# Designing a minibinder against a Toprim domain-containing protein

The starting design is a 66-residue minibinder that rests its three strands against a Toprim domain-containing protein from Zophobas morio.

Target sequence: MKFQEIILVEGKGDVERIKQAFPNDEIDFLISHGLGFNEKLLELCRQANESRGLIVFTDPDGPGNKIREKVNEYLNFKCKNAFIDKKKIVDHGKIGVAEAELVDIVEAIKNAVTFEGNNGETIS

Starting design: MSESERIRVLSIKRARFKGSPQYAVKIYNADTGKERASTLEAYNEDDLADFSEPEREVILEAVRRQ

Computed backbone of the complex, before any changes:
């Protein structure tokens, strides 16, 4: 089955791991791939969000958190966010989507949420 | 308090997450003249490692008020 939303990840390892978690689904990805705050990537994220919806699924670390915030801000916080629970994945300081258990990836994506609060953001 | 007046929280947003909540925070620091922003898992200072100690303090206090 074709997955509705496009998923933003940081690298190819994340893509491969998510595909393992959803082996019967066709999923389209955007990859930041170390580009950081590239304006072309941000515009692709905006287009994806308007056409199909975007799920931001960056690593739960400093660089990943900054990418997540930047994309959300560019989209006025109107995209979904998948999160890995860090309490489950504590290993030598490098924790990412590619290292997560498949069941945790499934839960993160299925329960993806939007940020809400100050600045007039709304929950859909 | 002069530090809290120099560093202001411009926005704070919350996402419900099974387990610890997630926050998106933006601040302005009058000493640097810059806006800084990140997401963080609640109360996790490591997510704010690039921020100065006064900036982290302001952010974490704002998160605690949520």
């Amino acid at each position: 089955m074709k997955f509705q939303e496009i998923i933003l990840v940081e690298g190819k390892g994340d893509v491969e791991r998510i595909k393992q978690a959803f082996p019967n689904d066709e999923i389209d990805f955007l990859i930041s791939h170390g580009l950081g705050f590239n304006e072309k990537l941000l515009e692709l994220c905006r287009q994806a969000n308007e056409s199909r919806g975007l799920i931001v699924f960056t690593d739960p670390d400093g660089p990943g958190n900054k990418i997540r915030e930047k994309v959300n801000e560019y989209l006025n916080f109107k995209c979904k966010n998948a999160f890995i629970d860090k309490k489950k994945i504590v290993d030598h300081g490098k924790i990412g989507v590619a290292e997560a258990e498949l069941v945790d990836i499934v839960e993160a994506i299925k329960n993806a949420v939007t940020f809400e609060g100050n600045n007039g953001e709304t929950i859909s | 308090m002069s530090e809290s007046e120099r560093i202001r929280v411009l926005s704070i947003k919350r996402a419900r997450f099974k387990g610890s909540p997630q926050y998106a925070v933006k601040i302005y620091n009058a000493d640097t003249g810059k806006e800084r922003a990140s997401t963080l898992e609640a109360y996790n200072e490591d997510d704010l490692a690039d921020f100065s100690e006064p900036e982290r303090e302001v952010i974490l206090e704002a998160v605690r008020r949520q």

Every structure and every effect on binding described here comes from computation, with no experiment behind it. Target residues are always called so; all others belong to the binder.

K13, A15, F17, Q22 and A24, on the first two strands, cover an aromatic patch formed by target F77, F83 and F115. The backbones of I12 and R14 hydrogen-bond to those of target N118 and E116, while T39 and D47 hydrogen-bond to target N65. Salt bridges join K18, K26, D47 and D50 to target E107, E73, K86 and K66, respectively. This design is the first lead, and each variant is built on and compared with the current lead.

## Variant 1

Is the R14E, Q22F, E41F, N44S variant a stronger or weaker binder than the current lead?

Prediction: Weaker.

In the lead, Q22 on strand 2 lies against target F83 and F115, and E41 on strand 3 sits between target D85 and K86. Phenylalanines could suit the aromatic patch and remove a charge repulsion, but may be too bulky. The variant has no reliable pose, so the cause stays open.

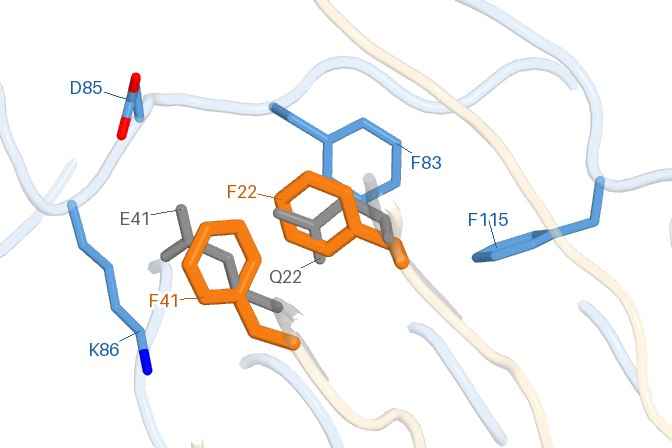
E41F and Q22F near target F83, D85, K86 and F115, with old side chains gray, new ones orange and target residues blue. Throughout, dashed lines are the polar contacts of just the one model drawn; a bond that most other predictions lack is treated as absent in the text.

## Variant 2

Categorise K13S, R14H, S38R and T39K together: affinity-enhancing, affinity-reducing, or affinity-neutral.

Prediction: Strongly affinity-reducing.

Serine lacks the long carbon chain that K13 lays across target F77 and F115. Lysine at 39 replaces a compact residue that hydrogen-bonds to target N65. Either could hurt, though no dependable complex emerges to confirm it.

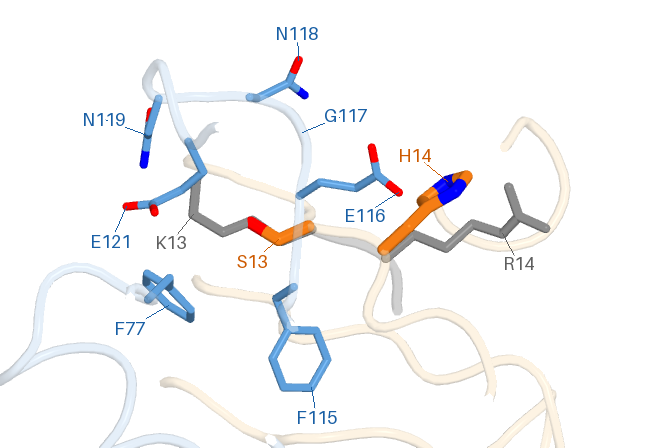
K13S and R14H, laid onto the earlier pose, near target F77, F115 and E116.

## Variant 3

Do K13E, Y23R, T39L and D47A make this a better binder?

Prediction: No, a much worse one.

Glutamate at 13 would bring negative charge near target E116. L39 and A47 lack the polar groups that engage target N65, and alanine cannot keep the salt bridge to target K86. With the placement uncertain, these remain inferences.

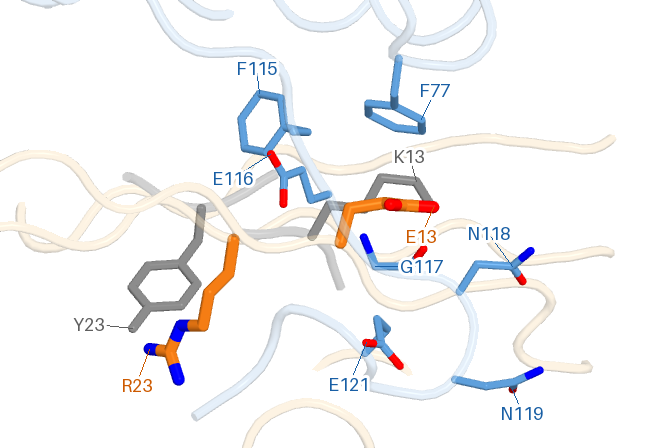
K13E and Y23R near target F77, F115 and E116.

## Variant 4

Is the R14E, A15L, A24Q, R36K variant stronger or weaker than the current lead?

Prediction: Far weaker.

A15 on strand 1 touches target F83 and F115, and A24 on strand 2 touches target F77 and F115. Leucine may crowd the first site, and glutamine may suit the second's aromatic neighbours poorly. The model offers no trustworthy pose to test either idea.

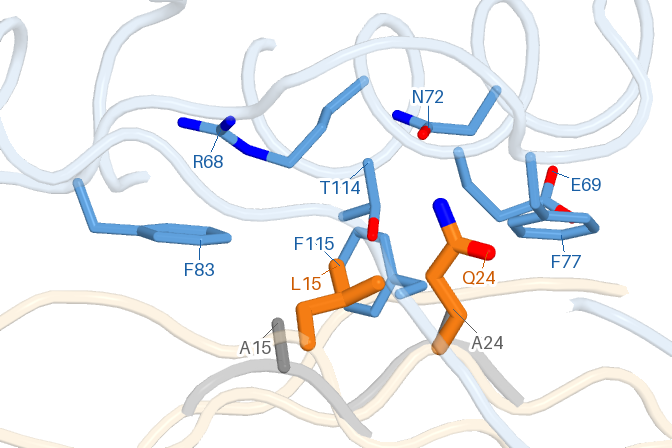
A24Q and A15L, laid onto the earlier pose, near target F77, F83 and F115.

## Variant 5

Categorise R16Q, F17M, A24R and F51L together: affinity-enhancing, affinity-reducing, or affinity-neutral.

Prediction: Strongly affinity-reducing.

F17M removes a ring that rests on target F83 and D85, and A24R puts a charge against target F77 and F115. These are likelier causes than changes at R16 and F51, which only graze the target, but the new contacts are unresolved.

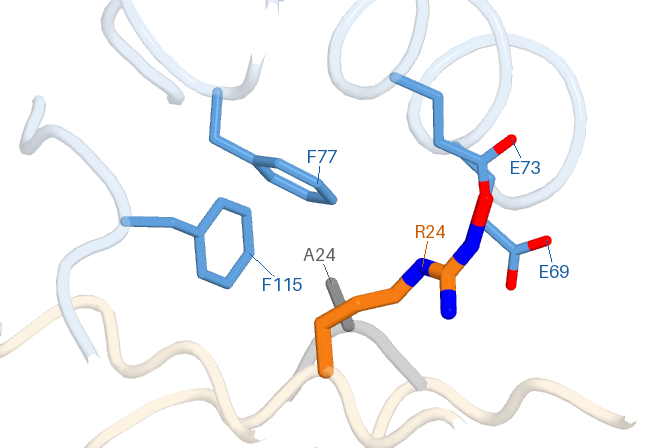
A24R near target E69, E73, F77 and F115.

## Variant 6

Do L10F, R14Y, K18L and E41K make this a better binder?

Prediction: No, a worse one.

Leucine at loop position 18 cannot pair with target E107. Lysine at 41 could attract target D85 but also repel target K86. R14 binds through its backbone, which tyrosine could preserve. No convincing pose forms, and the old contacts give no clear explanation.

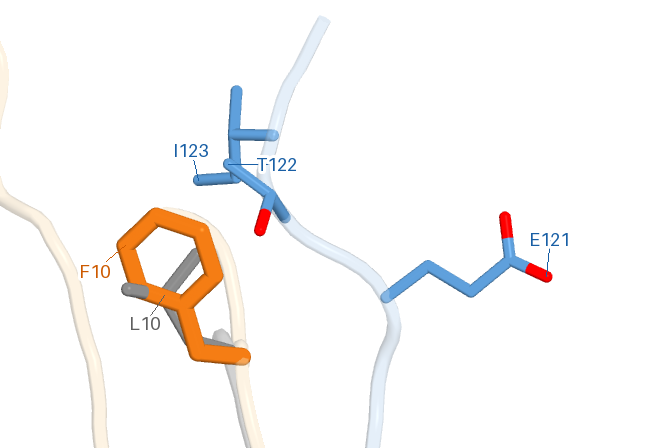
L10F near target E121, T122 and I123.

## Variant 7

Is the F17W, S20W, S38P, N44R variant stronger or weaker than the current lead?

Prediction: Neither, about on par with it.

W17 keeps target F83 and D85 and also reaches target A108 and N111, while W20 finds no lasting partner. The pose shifts: R36 gains a salt bridge to target E69, but T39 loses its hydrogen bonds to target N65, and R44 sits near the like-charged target K87. Gains and losses seem to cancel, and the lead stays.

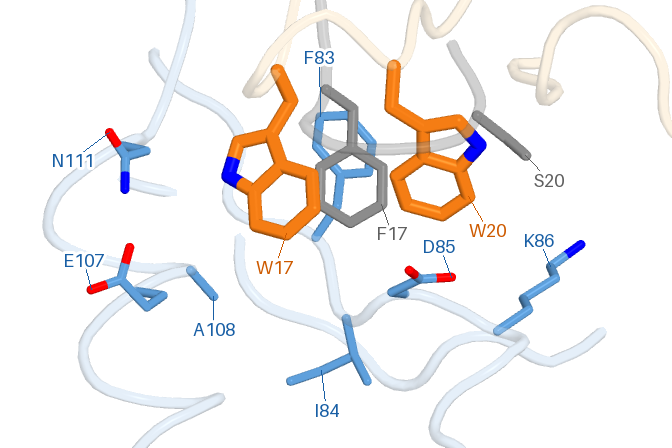
F17W and S20W near target F83, D85, A108 and N111.

## Variant 8

Categorise K13R, R16L, F17W and K18E together: affinity-enhancing, affinity-reducing, or affinity-neutral.

Prediction: Affinity-enhancing.

R13 keeps lysine's contacts with target F77, F115 and E116, and L16 still only brushes target V113. The larger ring of W17 adds target I84 and V113. That packing may outweigh E18 turning a salt bridge with target E107 into a like-charge pairing, although no substitution can be credited alone. All four carry forward into the new lead.

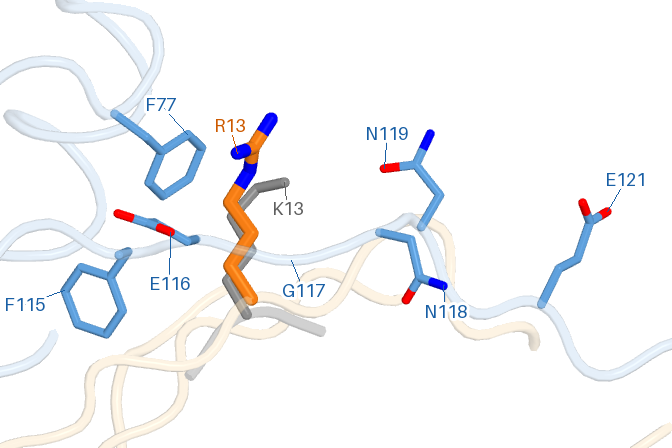
K13R near target F77, F115 and E116.

## Variant 9

Do R8K, R13L, R36L and E41D make this a better binder?

Prediction: No, a much worse one.

R36L removes a repulsion with target K66, whereas E41D keeps a negative charge where the lead faces target D85. Shorter, branched leucine may fail to span target F77, F115 and E116 as R13 does. The binder cannot be placed with confidence, so this is tentative.

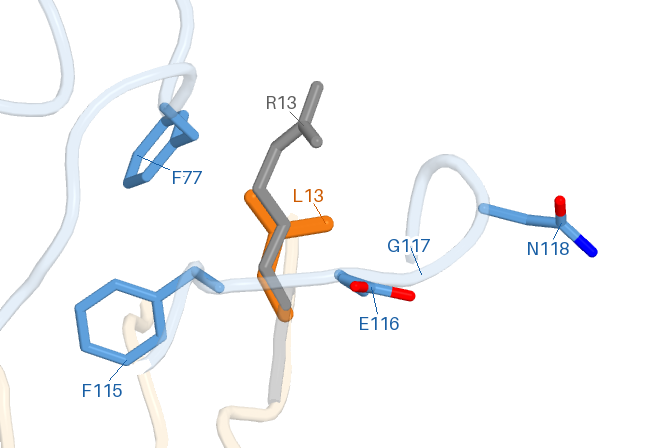
R13L near target F77, F115 and E116.

## Variant 10

Is the I12V, R13Q, Q22I, F51Y variant stronger or weaker than the current lead?

Prediction: Far weaker.

I12 and F51 are marginal contacts in this lead, while R13 and Q22 both lie on the aromatic patch. Glutamine at 13 offers less nonpolar length, and branched isoleucine at 22 may fit poorly against target F83. No settled pose distinguishes these possibilities.

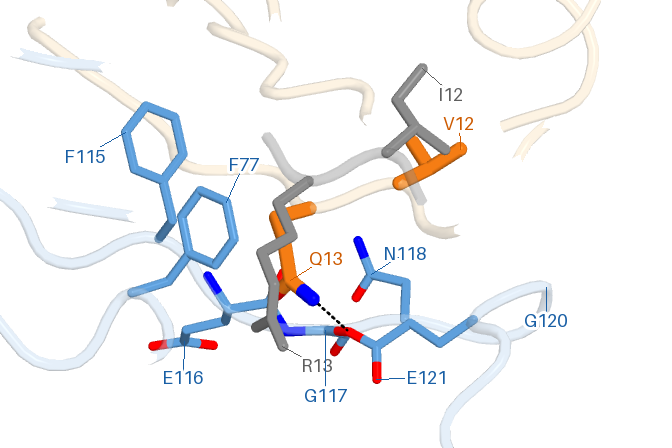
R13Q and I12V near target F77, F115, E116 and G117.

## Variant 11

Categorise L10N, Q22E, E41V and D47K together: affinity-enhancing, affinity-reducing, or affinity-neutral.

Prediction: Strongly affinity-reducing.

D47K reverses the charge of a loop residue paired with target K86, and Q22E puts an acid against target F83 and F115. Both plausibly cost more than E41V saves by removing the repulsion with target D85, though the variant's geometry is uncertain.

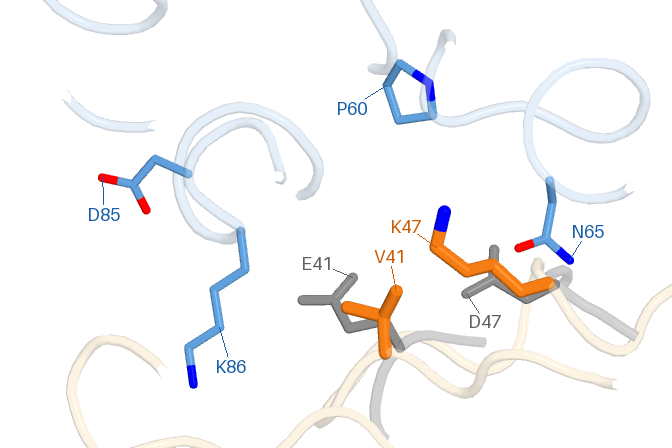
D47K and E41V near target N65, D85 and K86.

## Variant 12

Do R8T, L16V, W17I and K26H make this a better binder?

Prediction: No, a much worse one.

Isoleucine cannot reproduce the flat surface W17 presents to target F83, I84, D85 and V113. Mostly uncharged histidine at 26 probably forfeits the salt bridge to target E73. There is no reliable pose, but as in variant 5, losing the ring at 17 accompanies a large predicted drop.

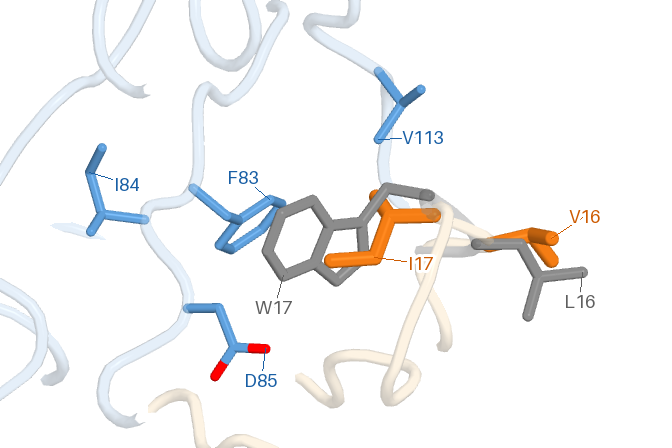
W17I and L16V near target F83, I84, D85 and V113.

## Variant 13

Is the W17H, S20R, A24Y, S38A variant stronger or weaker than the current lead?

Prediction: Far stronger.

H17 keeps a ring against target F83 and V113, reaches target A82, A108 and N111, and hydrogen-bonds to the backbone of target A108. On strand 2, R20 forms a salt bridge with target D85, where serine had no stable contact. Y24 retains target F77 and F115 while extending to target E69 and hydrogen-bonding to target E73. A38 hardly touches the target, and nearby T39 now hydrogen-bonds to target E69.

Combining ring packing with matched polar partners probably explains the gain, though individual shares are unknown. All four substitutions enter the new lead.

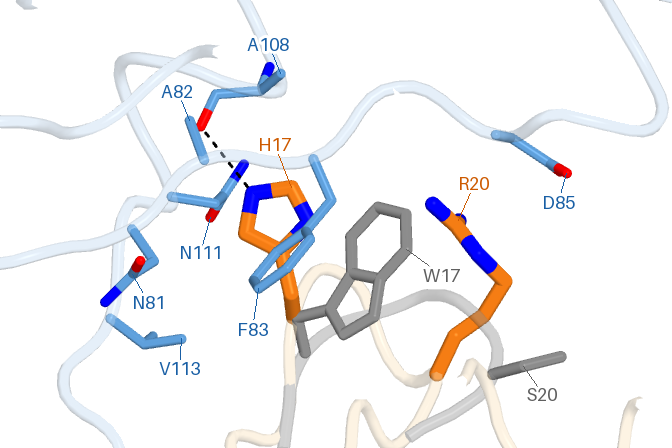
W17H and S20R near target F83, D85, A108 and N111.

## Variant 14

Categorise I12N, R13W, L16G and T39L together: affinity-enhancing, affinity-reducing, or affinity-neutral.

Prediction: Strongly affinity-reducing.

N12 and W13 both gain hydrogen bonds to the backbone of target N118. However, L39 loses threonine's hydrogen bonds to target E69, and H17 loses its hold on target A82 and A108, perhaps because flexible glycine at 16 loosens strand 1. The added loop contacts apparently do not compensate.

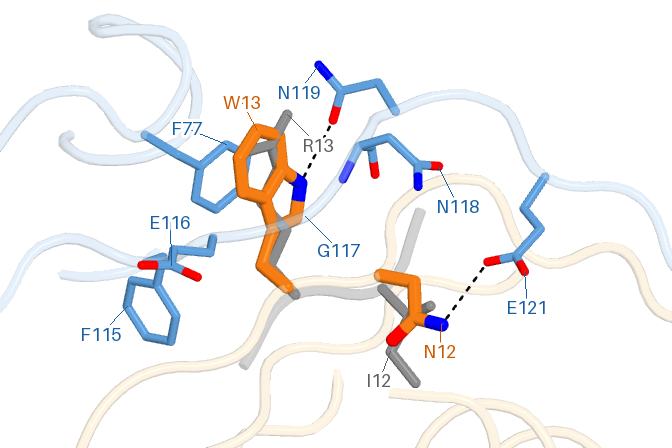
R13W and I12N near target F77, F115, N118 and N119.

## Variant 15

Do H17I, R20S, Y24L and R65K make this a better binder?

Prediction: No, a much worse one.

The binder adopts a different pose, with I17 making no steady contact. S20 hydrogen-bonds to target D85 but cannot form a salt bridge, and L24 lies on target F83 and F115 without tyrosine's bond to target E73. Helix position 65 stays off the interface, so the other three changes are the likely cause.

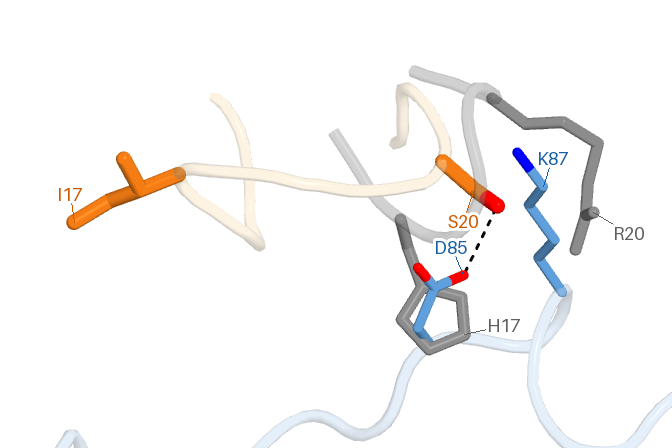
H17I and R20S near target D85 and K87, with the old binder laid onto the new pose.

## Variant 16

Is the R13M, L16I, Q22Y, K26R variant stronger or weaker than the current lead?

Prediction: Neither, roughly level with it.

M13 preserves arginine's packing and adds target N119, suggesting that a long, unbranched chain matters more here than charge. Y22 still touches target F83, and I16 remains peripheral. R26 loses the salt bridge to target E73 and Y24 slips off target F115, while E18 gains a hydrogen bond to the backbone of target A108. The lead is unchanged.

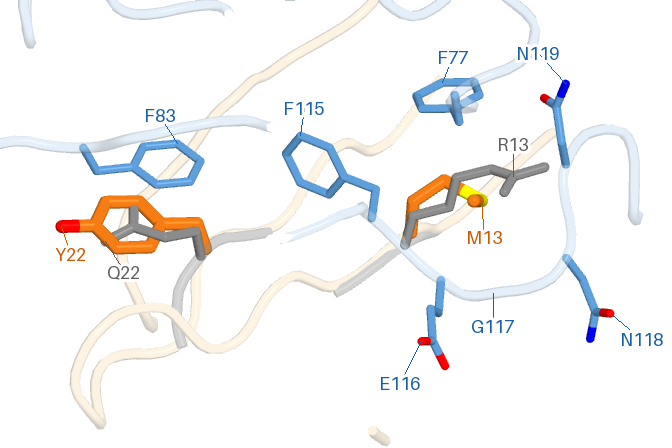
R13M and Q22Y near target F77, F83 and F115.

## What this target wants

The best design is variant 13, carrying K13R, R16L, F17H, K18E, S20R, A24Y and S38A. It is predicted to bind far better than the start, with a confidently modelled interface.

Final design: MSESERIRVLSIRRALHEGRPQYYVKIYNADTGKERAATLEAYNEDDLADFSEPEREVILEAVRRQ

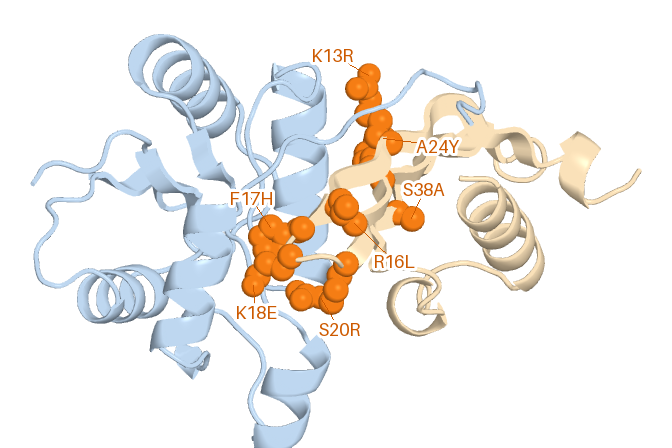
The final complex, with the target pale blue, the binder pale orange and side chains that differ from the start as orange spheres.

The predictions favor covering target F77, F83 and F115 while pairing with the polar groups around them. That means a long, unbranched side chain at 13, alanine at 15 and a ring at 17, with histidine able to bond to the backbone of target A108. The best design also uses arginine at 20 for target D85, tyrosine at 24 for target F77, F115 and E73, threonine at 39 for target N65 and E69, and aspartate at 47 for target K86. Strand 1 holds the target's loop through backbone hydrogen bonds from L10 and R14.

The predictions disfavor short, branched or bulky replacements at 13, non-aromatic residues at 17, glutamine, arginine or leucine at 24, and replacing T39 or D47. Salt bridges at 18 and 26 appear more dispensable. Because substitutions always come in groups, these preferences are inferred from patterns across variants.